Designing a minibinder for a bacterial NADPH-dependent FMN reductase-like domain-containing protein

Target sequence: MRTIVIKECEKIITNSNVYTFDLTQTVVNNCTGCWSCWWKTPGRCIQKDLDEFYHQYITADKAIYFSKVTKGFVSGNLKTLFDRMLPLYLPYTTYKTGESMHVPRYEKYPDIEFYYDGEFKTAVGRQIFVDYINRVFYQFYSKNITVKPIEEFYADRGDNA

Starting binder: RRRLRKLTITLKYNPRSDIYFLIVEFYVEDEDGEDIIVGMHPGSKEDIILALKSHIDFIENFI

Predicted complex (target, then binder):
Amino acid sequence: MRTIVIKECEKIITNSNVYTFDLTQTVVNNCTGCWSCWWKTPGRCIQKDLDEFYHQYITADKAIYFSKVTKGFVSGNLKTLFDRMLPLYLPYTTYKTGESMHVPRYEKYPDIEFYYDGEFKTAVGRQIFVDYINRVFYQFYSKNITVKPIEEFYADRGDNA
Amino acid sequence: RRRLRKLTITLKYNPRSDIYFLIVEFYVEDEDGEDIIVGMHPGSKEDIILALKSHIDFIENFI
């Protein structure tokens, strides 16, 4: 079982054996909307800056996210990363699930553990955020998706990181 | 593998913007039922040529 980490939290320390995409150290460039990842360089963004991330993601069994909550939503940097996931899917839409989804390019996508760090003004606002994250990864074809406050990560790990 | 029952391709051209729209519909069927897989590709003539090549690849590898 191979796990990768995507983190926005400075306190999360990963060992060197674990591929870590550190959003505190990288500003993700915006998607330009050029659609080259579908037509000209299938499976890769023409910007090339995420080539290793794409490979690590599609070959992983699990991806663990450590996200900052920014005014009830994901950060702009993480949202941009979500927008940049386009190369991992095909430029065709299926409706087999009863809703519009891209046809998957690959047979398997990682399971998701998503930890959020931050406060919400209301319980309804928190539930909207949780539902959004579940919807994102459902549309990314992850089979198992868990969304938890980051305090549960610290509690489960108890004594180290 | 899925069975391709029908393929429709529609090309529209807007002379004001000089933009083409290519719309493809794959009507596919397997043991679980039917699906309509849709692609829409706006662009220049060159972009439409690339989209058509993508449709050939899609038939070969995903249907």

All structures and binding effects described here are computed predictions, not measurements.

What does M40->V + F58->L, in the binder's third strand and its helix, do to the starting design?

Result: The candidate ranks far worse, with no reliable pose. F58 originally packs against target L90, Y92 and V103, while M40 only grazes target W35. Leucine may be too small to replace the ring, though either mutation could be responsible.

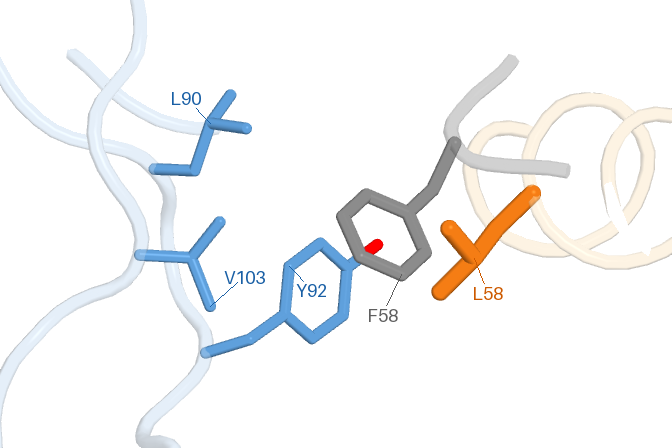
F58->L beside target L90, Y92 and V103, with the old side chain gray, the new one orange and target residues blue. In every panel, a dashed line is a polar contact in that particular model; only those that persist from model to model count as bonds in the text.

How does I36->Y + F62->Y, in the same strand and helix, compare with the start?

Result: It is predicted to bind more tightly, and both mutations are kept. I36 hardly meets the target, whereas Y36 packs against target Y95 and forms a backbone-to-backbone hydrogen bond with it, while binder D35 loses its bond to that backbone. Y62 retains phenylalanine's packing on target L90 and R105 and adds a hydrogen bond to the R105 backbone, plausibly through its hydroxyl.

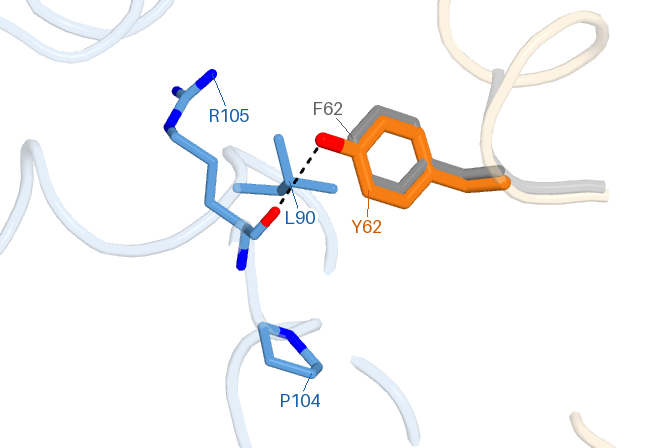
F62->Y with target L90, P104 and R105.

What follows from I37->M + F58->I, again in strand 3 and the helix?

Result: This scores far below the best design so far, and its placement is uncertain. I37 had rested against target Y92 and T94. Flexible methionine may support that patch less well, and isoleucine lacks the flat face F58 offers to target L90, Y92 and V103.

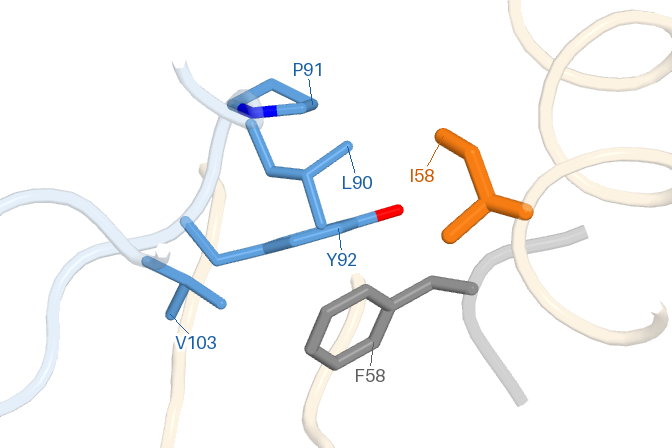
F58->I with target L90, P91, Y92 and V103.

And F26->I + V38->L, in strands 2 and 3?

Result: The candidate ranks far lower, without a dependable pose. F26 had packed on target Y92, while V38 paired its backbone with target T93 and touched Y95. The pair removes an aromatic contact and a strand-favoring valine, and either loss could matter.

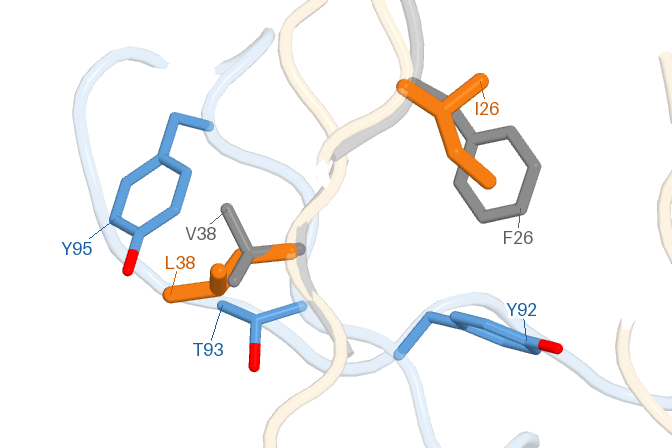
V38->L and F26->I with target Y92, T93 and Y95.

How does the helix respond to F58->Y + Y62->L?

Result: Predicted affinity is far lower, and no convincing complex emerges. Tyrosine adds a polar hydroxyl where F58 meets the largely hydrophobic target L90, Y92 and V103. Leucine at 62 has neither a ring to lay on target L90 and R105 nor a side chain that can hydrogen-bond.

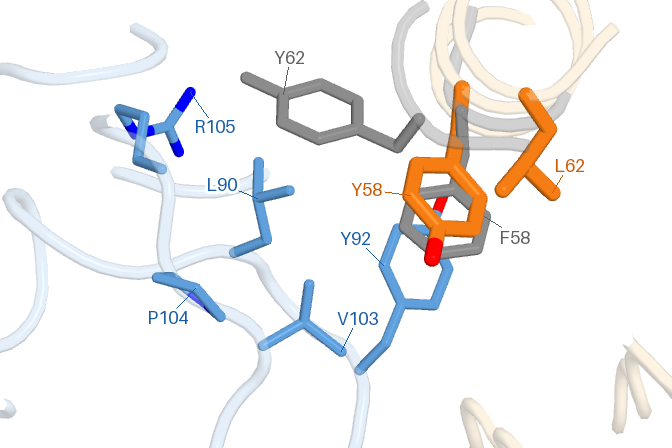
F58->Y and Y62->L with target L90, Y92, V103, P104 and R105.

What about Y36->F + I37->L, neighbors in strand 3?

Result: It ranks worse than the best design so far. F36 loses the packing and backbone bond with target Y95. L37 keeps target T94 but trades Y92 for V103. Binder V38 gains a bond to target T93 yet leaves Y95, and binder S54 loses its bonds to Y92. These conservative swaps appear to shift how the strand sits.

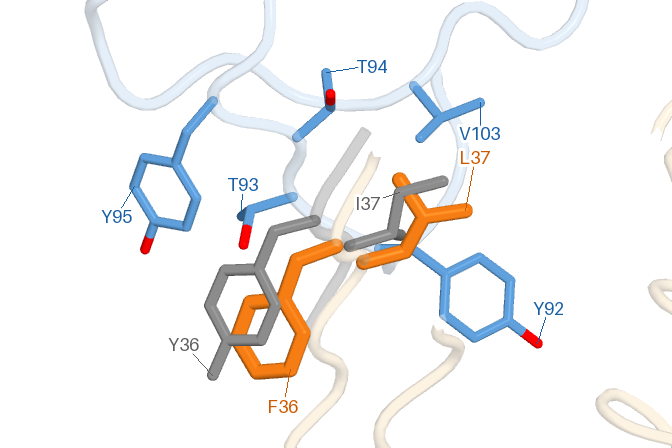
I37->L and Y36->F with target Y92, T93, T94, Y95 and V103.

Where does G39->I + P42->D, further along strand 3, place the design?

Result: It ranks about level, so neither mutation is kept. Glycine has no side chain to offer, while I39 packs against target W39, P91 and Y92. However, D42 gives up proline's contact with target W35, and binder V24, S54 and H55 each lose an interaction with target Y92. Gains and losses may cancel.

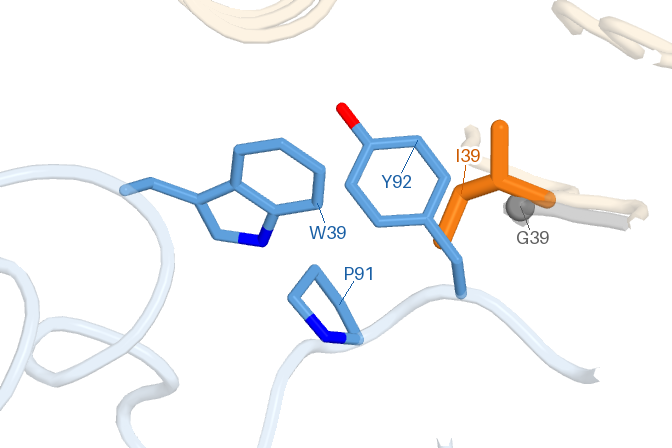
G39->I with target W39, P91 and Y92.

What comes of G39->L + H41->M + H55->V, in strand 3 and the helix?

Result: The candidate ranks higher and becomes the best design so far. L39 adds hydrophobic packing against target W39, P91 and Y92. M41 touches target W39 as histidine did, and V55 keeps packing and a backbone bond with target Y92, though histidine's side-chain bond is gone. Binder V24 and V38 lose some packing. Leucine is a plausible source of the gain, but it is not tested alone.

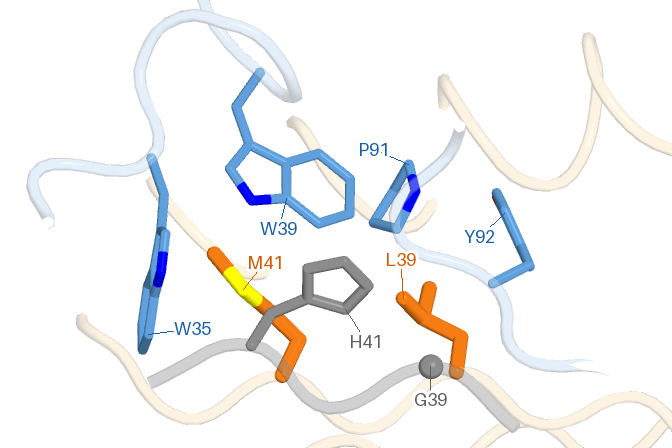
G39->L and H41->M with target W35, W39, P91 and Y92.

How does I37->F + L39->Q + A51->V + Y62->R fare across the strand and helix?

Result: Binding is predicted to be weaker. Polar Q39 abandons leucine's hydrophobic patch. F37 pairs its backbone with target T93 but loses isoleucine's packing, and binder Y36 loses its bond to target Y95, suggesting a displaced strand. R62 bonds to the backbone of target P104 and R105 without tyrosine's packing, while V51 still touches target W39. A new salt bridge from binder E34 to target K96 apparently cannot compensate.

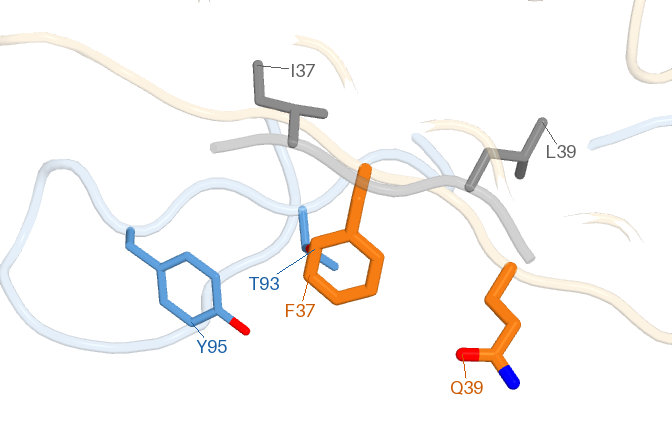
I37->F and L39->Q with target T93 and Y95, the old binder laid onto the new pose.

What happens with F26->Y + Y62->D, in strand 2 and the helix?

Result: It scores far below the best design so far. Y26 still packs on target Y92, although binder V55 no longer does. Short, charged D62 makes no lasting contact, forfeiting both the packing on target L90 and R105 and the hydrogen bond. A nearby arginine does not guarantee a salt bridge.

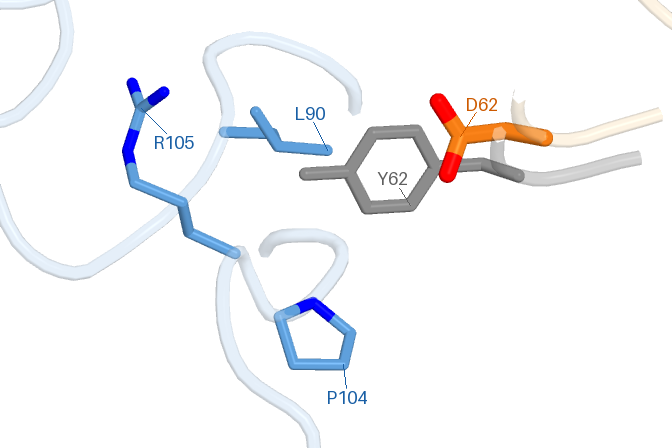
Y62->D with target L90, P104 and R105.

What do two tyrosines, L39->Y + F58->Y, do in strand 3 and the helix?

Result: The design ranks far worse and cannot be docked with confidence. Both original side chains pack against target Y92 and nearby hydrophobic residues, where added bulk or a hydroxyl may fit poorly. F58->Y has now appeared with two different partners and the same outcome, which casts suspicion on it.

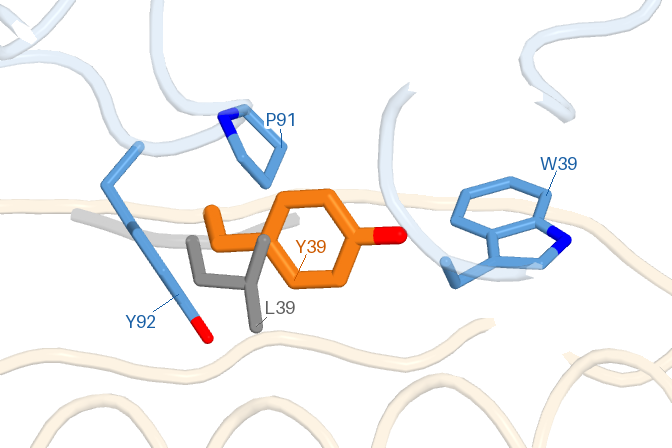
L39->Y with target W39, P91 and Y92.

How about the smaller side chains of F26->L + E34->D + L39->A, in strands 2 and 3?

Result: Predicted affinity is lower. L26 only brushes target Y92, and A39 reaches Y92 but no longer target W39 or P91. D34, like glutamate, hardly engages target K96. Binder A51 and S54 also come off target W39, and the thinner packing seems to outweigh a new salt bridge from binder D47 to target K40.

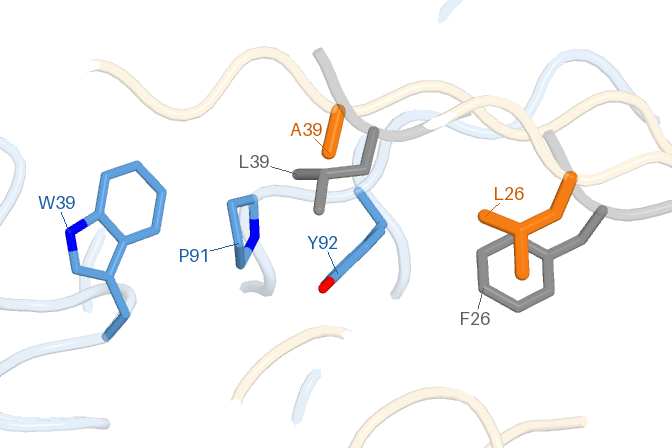
L39->A and F26->L with target W39, P91 and Y92.

What is the effect of E34->Y + P42->S + S54->D + I56->P, two in strand 3 and two in the helix?

Result: The candidate is predicted to bind more tightly, and all four are carried forward. D54 keeps serine's packing on target W39 and a side-chain hydrogen bond to Y92, which a carboxylate is well suited to accept. Y34 only skims target K96, and positions 42 and 56 have no persistent contact before or after. Binder V38 regains target Y95, but I37 and V55 lose Y92. The contacts do not clearly explain the gain.

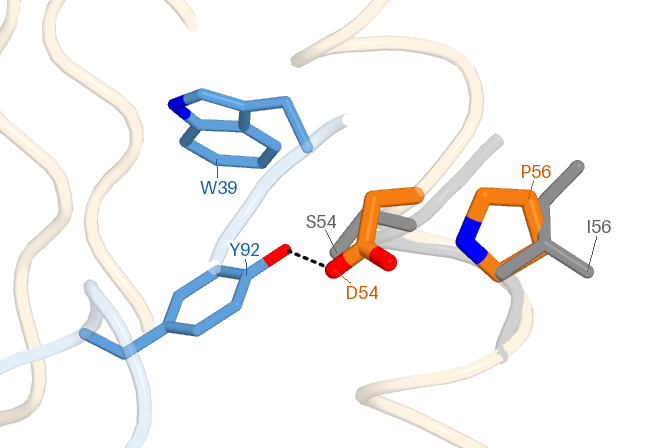
S54->D and I56->P with target W39 and Y92.

How does F26->W + A51->E, in strand 2 and the helix, compare?

Result: It ranks far lower. W26 and E51 still pack on target Y92 and W39 respectively, and binder M41 gains target W35 and W38. But binder D30 loses its salt bridge to target K96, positively charged binder R2 comes near that lysine, and Y62 loses target L90 and its bond to R105. The larger side chains may push the binder out of position.

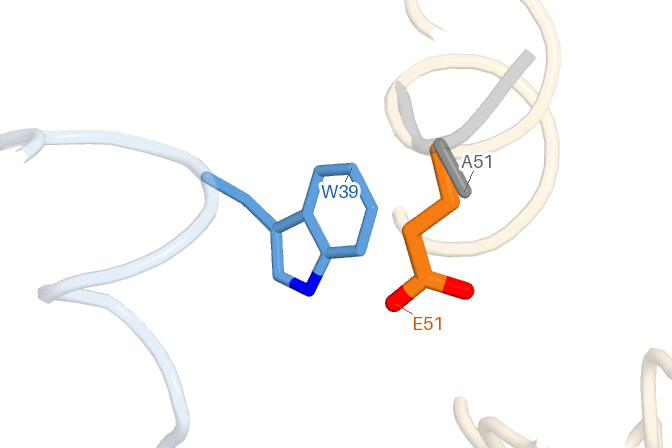
A51->E with target W39.

What does D35->N + Y36->L + L39->A do along strand 3?

Result: The design is predicted to bind far more weakly. Neutral N35 still lies against target K96 but loses aspartate's hydrogen bond to T94. L36 gives up the packing and backbone bond with target Y95, and A39 again falls short of target W39 and P91. Several holds along one strand loosen together, which probably accounts for the size of the drop.

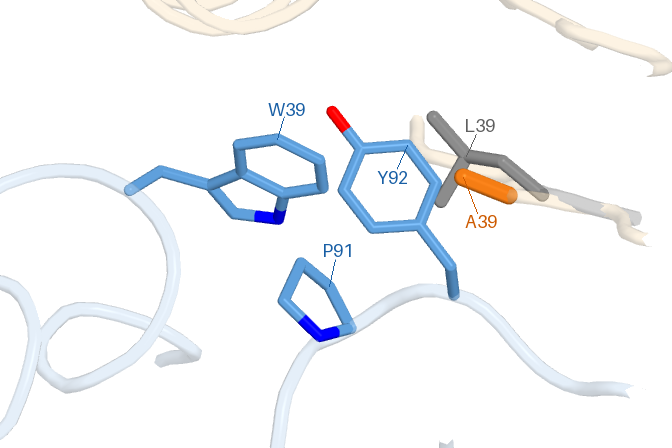
L39->A with target W39, P91 and Y92.

And Y36->L + I37->H + L39->W, on that same strand?

Result: This ranks far worse, with no trustworthy pose. The mutations remove the ring that lay on target Y95, put a polar group where isoleucine met target T94, and bring a much larger side chain to leucine's site by target W39, P91 and Y92. Crowding is plausible, but the effects cannot be separated.

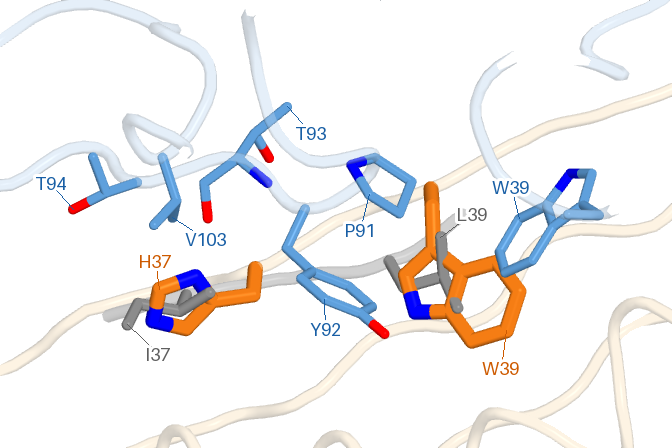
L39->W and I37->H with target W39, P91, Y92, T93, T94 and V103.

What results from Y27->F + D30->E + D35->E + S44->D, spread over strands and loops?

Result: It scores below the best design so far. E30 preserves the salt bridge to target K96, and E35 keeps the bond to T94 and packing on K96. Positions 27 and 44 remain without stable contacts. Binder R2 approaches target K96 and Y62 loses its packing on R105, so the cost may be indirect.

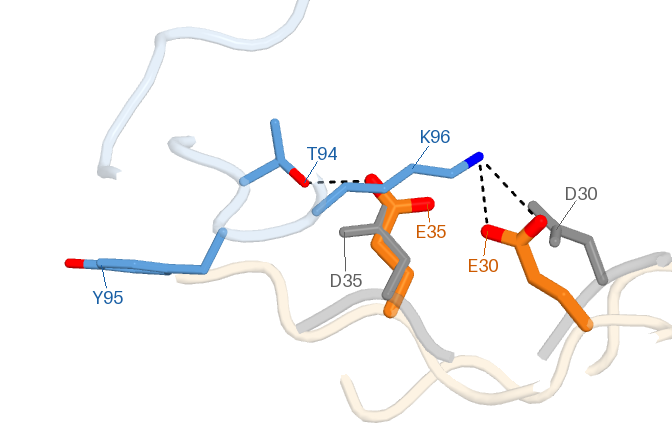
D35->E and D30->E with target T94, Y95 and K96.

The best design overall combines E34->Y + I36->Y + G39->L + H41->M + P42->S + S54->D + H55->V + I56->P + F62->Y. It ranks far better than the start, and its interface is predicted with confidence.

Final binder: RRRLRKLTITLKYNPRSDIYFLIVEFYVEDEDGYDYIVLMMSGSKEDIILALKDVPDFIENYI

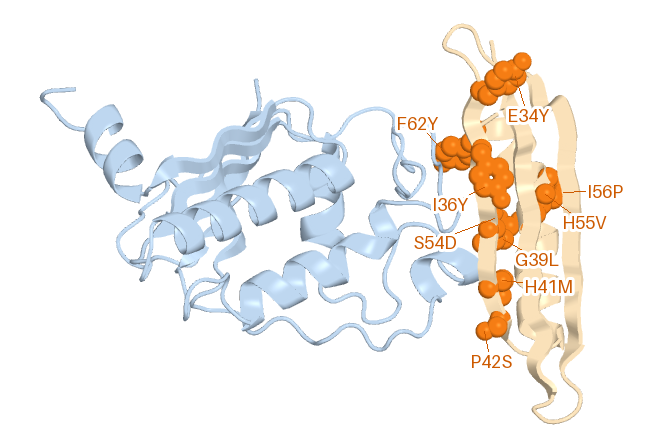
The final complex, with the target pale blue, the binder pale orange and side chains that differ from the start as orange spheres.

What does this target want from a binder? The predictions favor a strand that pairs with target T93 and Y95 through the backbones of binder V38 and Y36, with tyrosine at 36 packing on Y95 and isoleucine at 37 on T94. They favor a medium-sized hydrophobe, leucine, at 39 against target W39, P91 and Y92, with binder M41 and A51 also meeting W39 and L50 meeting K40. Phenylalanines at 26 and 58 cover target Y92, and tyrosine at 62 both packs and hydrogen-bonds at target L90 and R105. Aspartates at 30, 35 and 54 supply polar links to target K96, T94 and Y92 respectively.

The predictions argue against replacing F26, I37 or F58, putting a tiny, polar or aromatic residue at 39, or losing tyrosine at 36 or 62. Because every candidate changes several residues at once, these preferences are inferred from patterns and are not isolated effects.